User: The target is carbonic anhydrase from Aerococcaceae: MKNLYKALKQFKKQDYKENKDLYESLSEIQTPHTLFVGCSDSRVSPERLLQAYPGEIFHIRNIANIVPPAGQSVKYASTTSAIEYAVEVLNVKNIIICGHSNCGGCAASINPPENIEELPYTSIWISQLESLRQQVSKELPDEDMTVKANRLEKLNVIQQLSNLMTYENIRDRVEKNQITLNGWHYSIGDGVISIFNEEENEFIEL
The starting nanobody, numbered sequentially along its chain, is: QVQLVESGGGLVQVGGSLRLSCVVSGSYSVPPAMGWYRQAPGKRREMVADIYSGDDTEYAGSVKGRFTISRDNAKKTSYLQMNNVKPEDTGVYYCRLLLMGGYWGQGTQVTVSS

In silico complex, binder last:
């Protein structure tokens, strides 16, 4: 706790002081340009990755960067209310689904840990990846668990892009060229972003 | 490059059955969300049934219990099984596929006669 309190004091003396006009302009309004759907993984930091200041990025952060389909929106209201707010109230122009390497949720889907029964809420949440797990097992039957998990990370991003399109408000804005949908995979160890290209059906390094 | 081709439309008597098919051409790695919509004469296009990437389904209240959406991922085909059809089911039925963009088929006519 003492180190966290020191960081708060340092924030006031440096970041706030250096960006005082920005923080004052944000006192009553935010106008983010992007909704970022990322993993809760501590190694994924959207502001650092995008070199963004406060007010630029609206966040959804959950295990395995999942967007439930519209038919399940009431069940997962914390995630779906954030989507609604970003789109209807804040009018974001970009939505990014950002998967990442060494994702714990994807790994747990491929190879459940022995204590998975002690994690009932996590189990329910990652069960949304089951159809992808089955697909990976069919595509890569002889590969080790690490290779399977890496494949699942990328397939997951594609699935969540399709799930975004099940939301009528998003679909209408995409069709009118008012919002872009973007699928990314962040290789943490390499610092590399790969971008999903729908026409090529591939992730292409940036 | 993604294209959708509907088939199976036609004339069906009240209380009868009809099966619509939608074949998807093009490349995708994950079976996307797909759906069936319909447009009756003089009315707006409306959702009939959706099937999500994880195979969960959703139905319009007016068709629930009578229609079933399904798919065969190996054939890249979506199906709409229409049972116990009613006159209000008459319209043009469109297949839909949801990737990063939304895609529509050309539509297939279903006409319910007494």
């Amino acid at each position: 706790m003492k180190n966290l309190y020191k960081a708060l004091k340092q924030f006031k003396k440096q970041d706030y002081k250096e960006n005082k006009d920005l923080y004052e302009s944000l006192s009553e309004i935010q106008t983010p340009h992007t909704l970022f759907v990322g993993c809760s993984d501590s190694r994924v930091s959207p502001e650092r990755l995008l070199q963004a200041y406060p007010g630029e990025i609206f966040h959804i952060r959950n295990i395995a960067n999942i967007v439930p389909p519209a038919g399940q929106s009431v069940k997962y209201a914390s995630t779906t209310s954030a989507i609604e707010y970003a789109v209807e109230v804040l009018n974001v122009k970009n939505i990014i689904i950002c998967g990442h390497s060494n994702c714990g949720g994807c790994a747990a889907s491929i190879n459940p840990p022995e204590n998975i029964e002690e994690l009932p809420y996590t189990s329910i949440w990652i069960s949304q990846l089951e159809s992808l797990r089955q697909q990976v097992s069919k595509e890569l039957p002889d590969e080790d668990m690490t290779v399977k998990a890496n494949r699942l990370e990328k397939l997951n991003v594609i699935q969540q892009l399709s799930n975004l399109m099940t939301y009528e408000n998003i679909r209408d804005r995409v069709e009118k060229n008012q919002i872009t949908l973007n699928g990314w995979h962040y290789s943490i160890g390499d610092g590399v972003i790969s971008i999903f290209n729908e026409e090529e059906n591939e992730f292409i390094e940036l | 490059q993604v294209q959708l081709v509907e088939s199976g439309g036609g004339l069906v008597q009240v209380g009868g059955s009809l099966r619509l098919s939608c074949v998807v051409s093009g490349s995708y790695s994950v079976p996307p969300a797909m759906g069936w919509y319909r447009q009756a004469p003089g009315k707006r296009r409306e959702m009939v049934a959706d099937i999500y990437s994880g195979d969960d389904t959703e139905y319009a209240g007016s068709v629930k219990g009578r229609f079933t959406i399904s798919r065969d991922n190996a054939k890249k085909t979506s199906y709409l099984q229409m049972n116990n059809v009613k006159p209000e089911d008459t319209g043009v039925y469109y297949c839909r596929l949801l990737l990063m963009g939304g895609y529509w088929g050309q539509g297939t006519q279903v006409t319910v006669s007494s």

Model: Every structure and binding outcome here is a computed prediction, not a measurement.

User: Take S29L with E58Y. Binder Ser29 hydrogen-bonds to target Gln135 and Asn201, while binder Glu58 grazes target Gly71. Claim: this variant binds better than the start. Agree or disagree?

Model: Agree, it is predicted to bind better and becomes the baseline. Leu29 keeps the backbone bond to target Gln135 and packs against Ile158 and Asn201, while Tyr58 rests on target Gly71. Added packing probably helps, though neither edit can be credited alone.

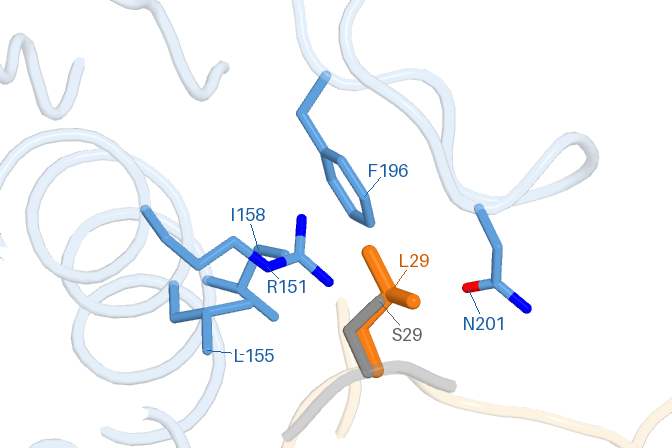
S29L beside target Ile158, Phe196 and Asn201, with the old side chain gray, the new one orange and target residues blue. These views use one predicted model apiece and draw its polar contacts as dashes; the text counts only contacts that most of the models share.

User: Binder Val30 nestles among target Leu132, Leu155, Ile158 and Gln159. Suppose someone swaps in V30R. Is that an upgrade?

Model: No, a large predicted downgrade. The variant has no reliable bound arrangement. A long, charged side chain probably fits poorly in this mostly hydrophobic patch.

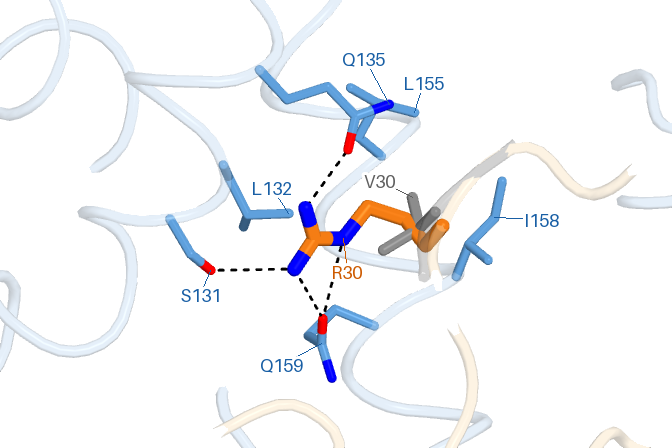
V30R with target Leu132, Leu155, Ile158 and Gln159.

User: Binder Gly101 only brushes target Met165 and Glu198. How would you characterise the impact of G101R on the bound state?

Model: The modelled bound state is stabilised, so G101R joins the baseline. Arg101 forms a salt bridge with target Glu199. A long polar residue may suit this acidic loop better than flexible glycine, though the charge itself need not be the cause.

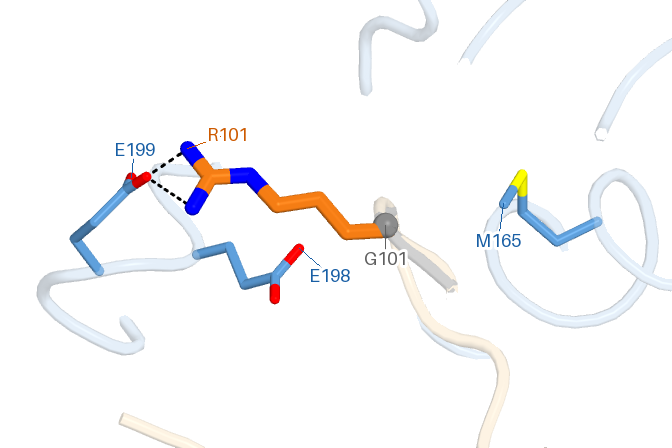
G101R with target Met165, Glu198 and Glu199.

User: Binder Tyr103 hydrogen-bonds to target Glu198. Which direction does affinity move with Y103K?

Model: Sharply downward, in the prediction. Lys103 finds no lasting partner. Binder Leu99 gains packing, but binder Ser27 loses its backbone bond to target Asn201, and binder Leu98 leaves target Thr166. These scattered shifts suggest that the tyrosine helps position the binder's CDR3 loop.

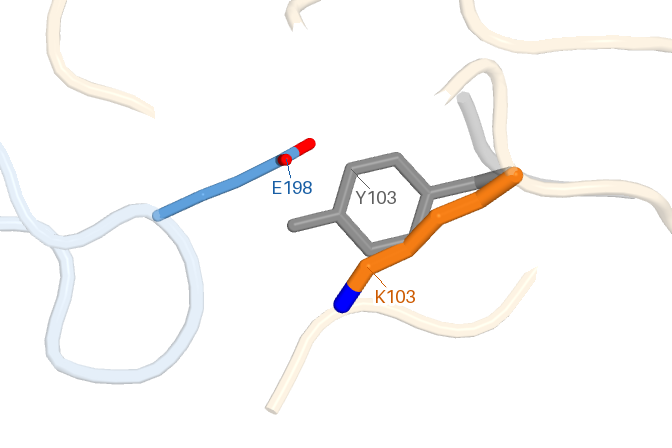
Y103K near target Glu198, with the old binder laid onto the new pose.

User: Binder Leu99 lies against target Glu198. Claim: the L99Y variant binds better than the baseline. Agree or disagree?

Model: Disagree; it is predicted to bind far worse. Tyr99 reaches target Ile158 and Phe196 as well as Glu198, but backbone bonds vanish between binder Ser27 and target Asn201, and between binder Met100 and target Glu198. Making room for the ring may displace its neighbours.

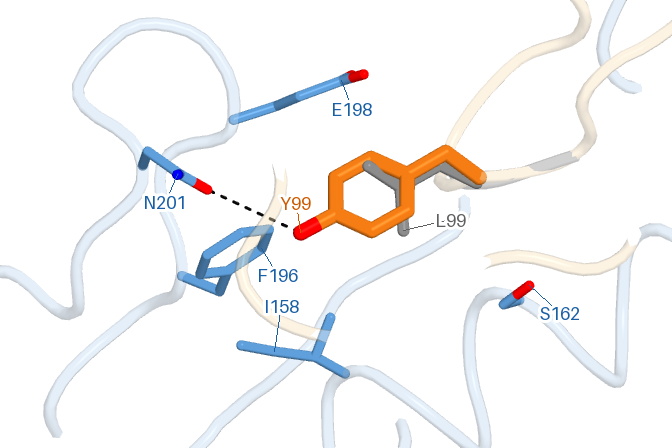
L99Y with target Ile158, Phe196 and Glu198.

User: Binder Leu99 and Met100 both touch target Glu198, and Met100 also contacts target Leu161 and Phe196. Would swapping in L99E with M100Y be an upgrade?

Model: No, a severe downgrade in predicted binding, and no dependable complex emerges. Glu99 might repel target Glu198, and Tyr100 might fit the methionine's space badly, but this variant cannot separate the two effects.

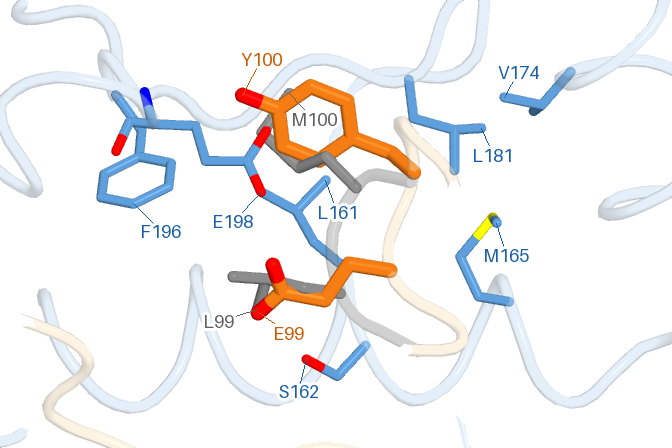
L99E and M100Y with target Leu161, Phe196 and Glu198.

User: Binder Met100 also makes that backbone bond to target Glu198, while binder Gly102 hardly meets target Met165. How does M100G with G102Y affect the bound state?

Model: It is strongly destabilised in the prediction, leaving the binder's placement uncertain. Removing methionine probably costs a hydrophobic anchor, and tyrosine at 102 may crowd the loop. Either or both could be responsible.

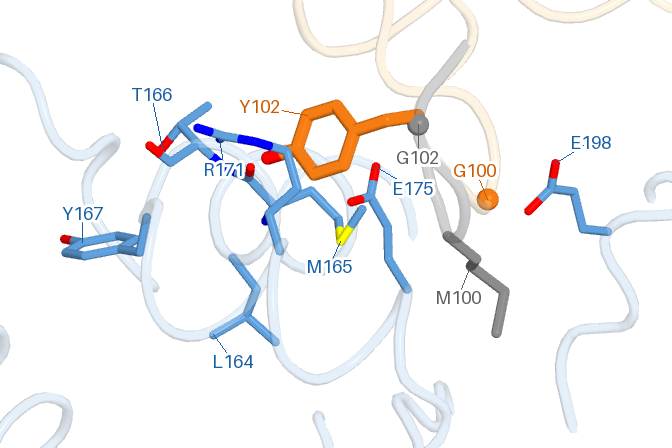
M100G and G102Y near target Met165, Arg171 and Glu198, with the variant laid onto the earlier design's pose.

User: Binder Ser53 touches and hydrogen-bonds to target Gln159. Which way does affinity move with S53T?

Model: Nowhere much; predicted affinity stays put, and the baseline keeps serine. Thr53 still touches target Gln159 but hydrogen-bonds to Asn163 instead. Trading one polar partner for another plausibly comes out even.

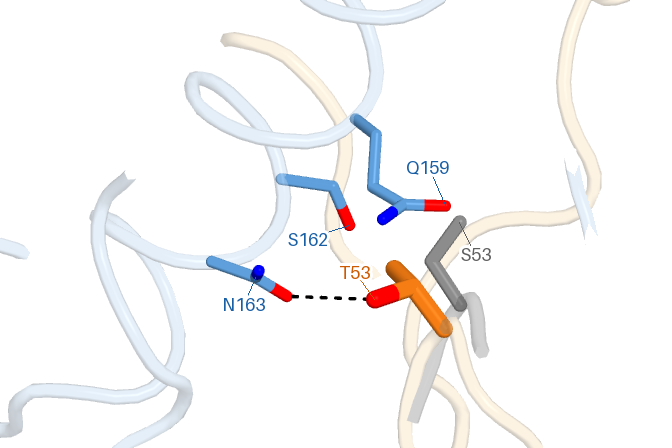
S53T with target Gln159, Ser162 and Asn163.

User: Now take M100Y alone, replacing the binder methionine that sits against target Leu161, Phe196 and Glu198. Claim: this variant beats the baseline. Agree or disagree?

Model: Disagree; computed binding is far worse. Tyr100 still touches target Phe196 and Glu198 but loses Leu161 and the backbone bond, and binder Leu99 parts from target Glu198. A rigid ring apparently cannot reach where flexible methionine does. This edit is therefore damaging even without L99E.

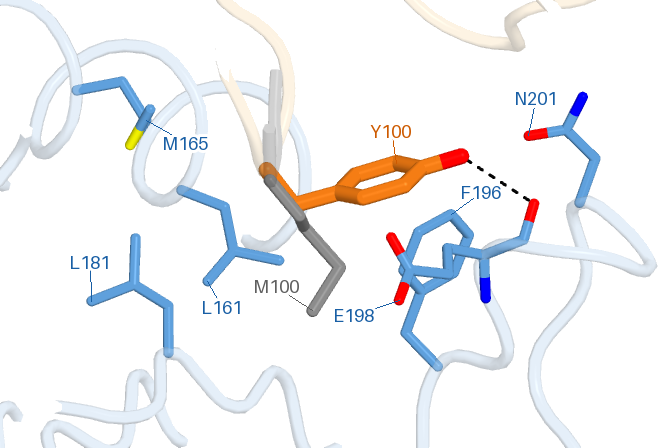
M100Y with target Leu161, Phe196 and Glu198.

User: Binder Leu98 contacts target Met165, Thr166 and Arg171, with a backbone bond to Ser162. Suppose someone swaps in L98Y. Is that an upgrade?

Model: Yes, a predicted upgrade, and L98Y enters the baseline. Tyr98 keeps the same partners. Binder Met100 gains target Leu181, and binder Arg101 adds packing on target Glu199 and a backbone bond to Glu198. Meanwhile, binder Val30 and Ser53 lose packing on target Gln159, and binder Tyr103 loses its bond to target Glu198. The broader ring may cover the helix better and reseat the loop favourably.

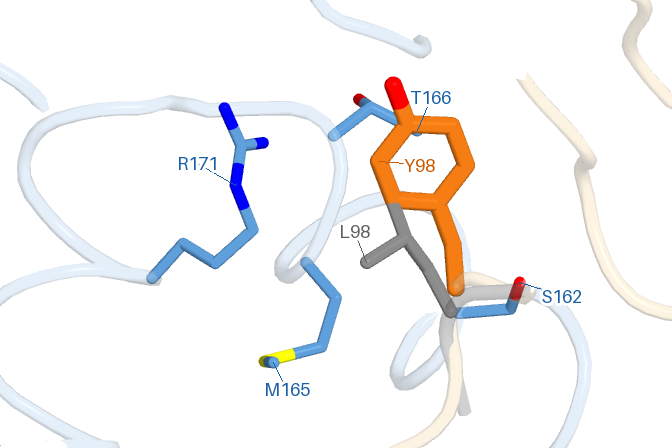
L98Y with target Ser162, Met165, Thr166 and Arg171.

User: Binder Arg101 now has a backbone bond to target Glu198, plus packing and a salt bridge with Glu199. How would you characterise the impact of R101Q?

Model: The modelled bound state is about as stable as before, so arginine stays. Gln101 retains only the backbone bond. That suggests the salt bridge contributes little in this baseline, and the backbone's position may matter more.

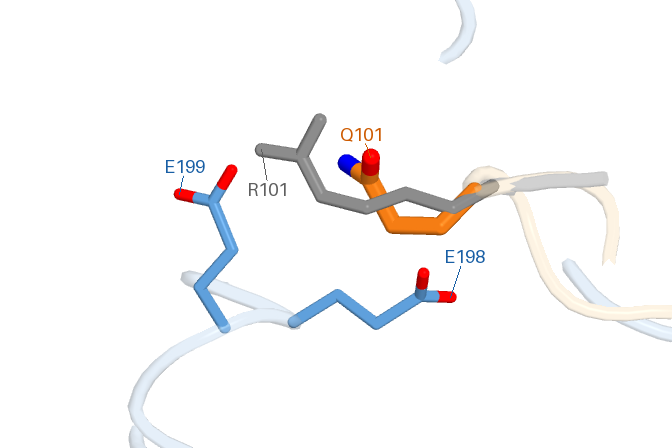
R101Q with target Glu198 and Glu199.

User: Binder Tyr98 covers target Met165, Thr166 and Arg171 and has a backbone bond to Ser162. Where does affinity go with Y98T?

Model: Predicted affinity goes steeply downward. Thr98 keeps the backbone bond but packs only against target Met165. Binder Ala33 loses its backbone bond to target Ser162, and target Glu198 loses its packing with binder Leu99 and its bond with Met100. Threonine is probably too small to span this surface and support the loop.

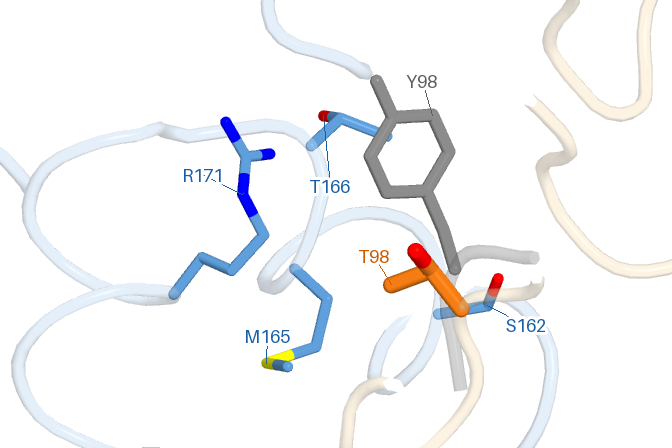
Y98T with target Ser162, Met165, Thr166 and Arg171.

User: Binder Tyr52 rests on target Pro69, Gly71 and Thr166 and hydrogen-bonds to the Gly71 backbone. Claim: the Y52F variant binds better than the baseline. Agree or disagree?

Model: Disagree; it is expected to bind worse. Phe52 keeps the packing but has no hydroxyl for the hydrogen bond, which is the likely source of the loss.

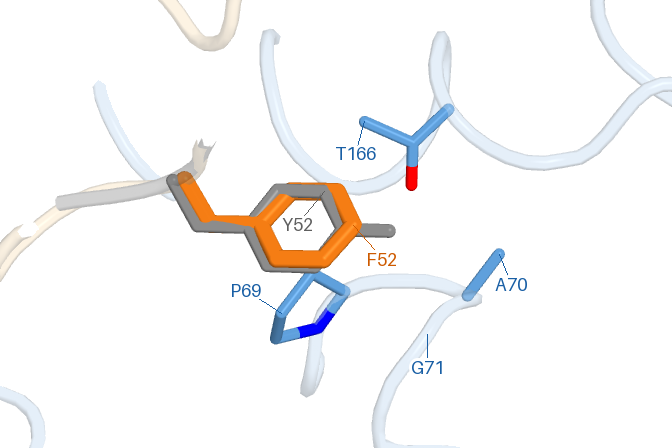
Y52F with target Pro69, Gly71 and Thr166.

User: Binder Val30 currently touches target Leu132, Leu155 and Ile158. Would swapping in V30I be an upgrade?

Model: No, more of a wash in the prediction, and valine stays. Ile30 holds those contacts and adds target Gln159. The patch seems to accept either branched hydrophobic residue, with little reward for the extra carbon.

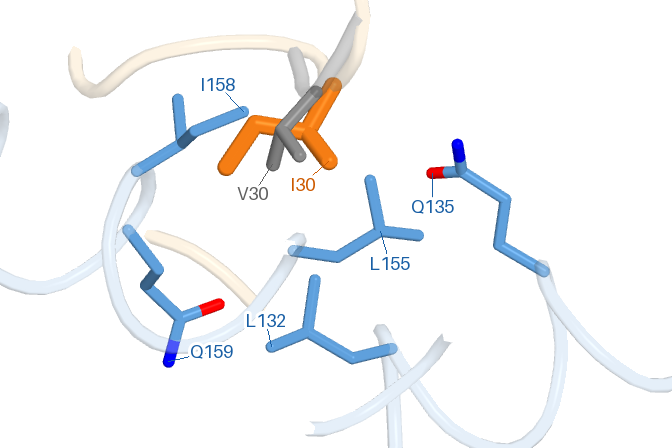
V30I with target Leu132, Leu155, Ile158 and Gln159.

User: Binder Leu29 leans on target Ile158 and Asn201, with a backbone bond to Gln135. What does L29V do to the bound state?

Model: Its computed stability is essentially unaltered, so the baseline keeps leucine. Val29 preserves those interactions and also touches target Phe196. Either aliphatic side chain appears to supply enough packing here.

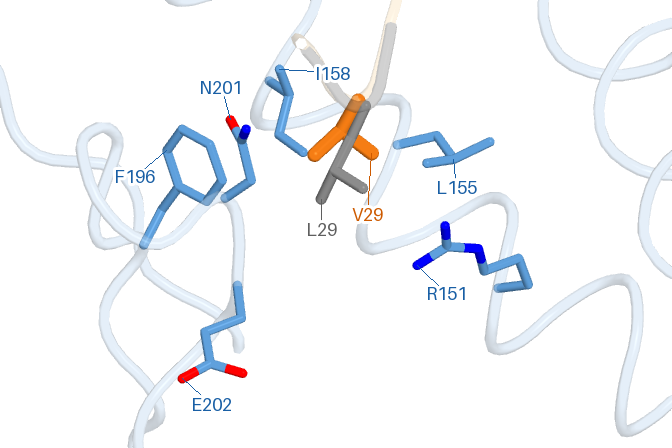
L29V with target Ile158, Phe196 and Asn201.

User: Binder Asp56 hydrogen-bonds to target Gln72. Which direction does affinity move with D56E?

Model: It stays roughly level in the prediction, and aspartate remains. The longer Glu56 only skims target Gln72, so the original bond probably adds little, as is common when water can replace a polar partner.

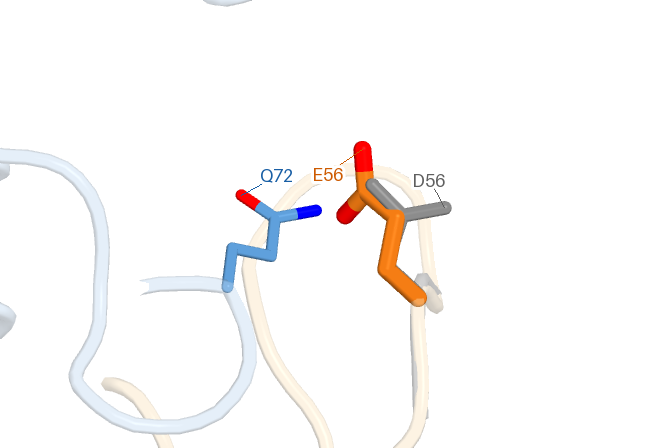
D56E with target Gln72.

User: Return to binder Tyr52, with its ring on target Pro69, Gly71 and Thr166 and its bond to Gly71. Claim: Y52S improves on the baseline. Agree or disagree?

Model: Disagree; predicted binding is worse. Ser52 touches only target Pro69. Other contacts rearrange: binder Asp50 gains a salt bridge with target Arg171, for example, while binder Tyr98 loses target Thr166. Serine has a hydroxyl but is presumably too short to deliver it to target Gly71.

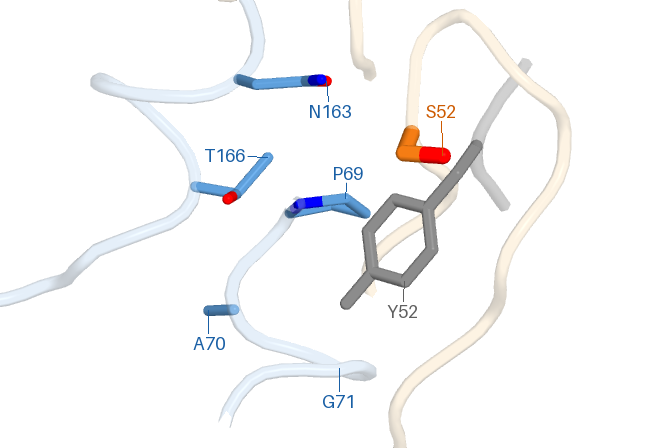
Y52S with target Pro69, Gly71 and Thr166.

User: Suppose someone instead swaps in Y52M, at that same contact with target Pro69, Gly71 and Thr166. Is that an upgrade?

Model: No, a large predicted downgrade. Met52 touches target Pro69 and Thr166 but loses Gly71, and binder Leu99 slips off target Glu198. The missing ring and hydrogen bond probably contribute, though the contacts do not explain why methionine fares worse than serine.

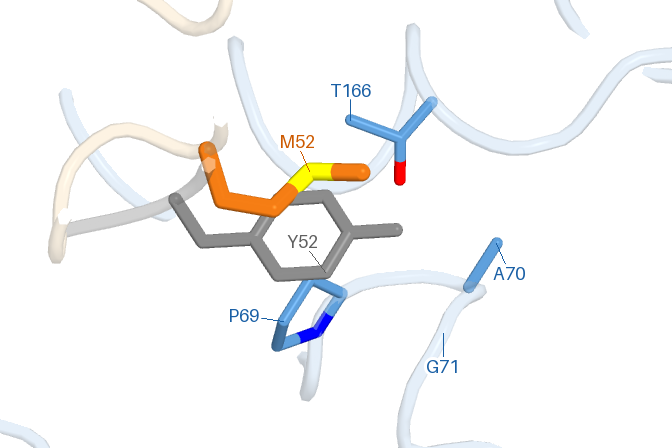
Y52M with target Pro69, Gly71 and Thr166.

User: Which design is best overall?

Model: The baseline carrying S29L, E58Y, L98Y and G101R. It is predicted to bind far better than the start, with a confidently modelled interface. Its sequence is: QVQLVESGGGLVQVGGSLRLSCVVSGSYLVPPAMGWYRQAPGKRREMVADIYSGDDTYYAGSVKGRFTISRDNAKKTSYLQMNNVKPEDTGVYYCRLYLMRGYWGQGTQVTVSS

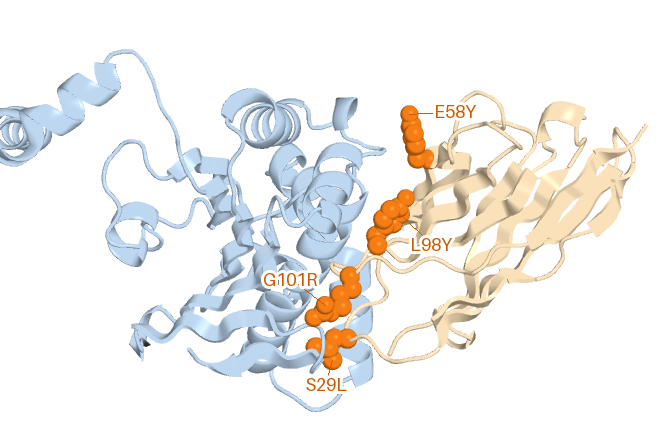
The whole final complex, with the target pale blue, the binder pale orange and the side chains that differ from the start as orange spheres.

User: What does this target want from a binder?

Model: The predictions favour a closely fitted CDR3. Binder position 98 wants a large side chain across target Met165, Thr166 and Arg171, with tyrosine ahead of leucine. Position 99 favours leucine against target Glu198, and position 100 favours flexible, hydrophobic methionine among target Leu161, Leu181 and Phe196. Arginine or glutamine serves at 101, each with a backbone bond to target Glu198. Tyrosine is preferred to lysine at 103, although its hydrogen bond appears dispensable.

In CDR1, the predictions favour aliphatic residues around target Ile158: leucine or valine at binder position 29, and valine or isoleucine at 30. In CDR2, they favour Tyr52, whose ring holds a hydroxyl against the backbone of target Gly71. Binder positions 53 and 56 tolerate conservative edits, and the separate contribution of Tyr58 is unknown.

The edits to avoid are arginine at 30, threonine at 98, tyrosine at 99 or 100, lysine at 103, the M100G and G102Y pair, and replacements for Tyr52 that give up its hydrogen bond. Extra contacts alone do not ensure better predicted binding, particularly when they cost the backbone bond between binder Met100 and target Glu198.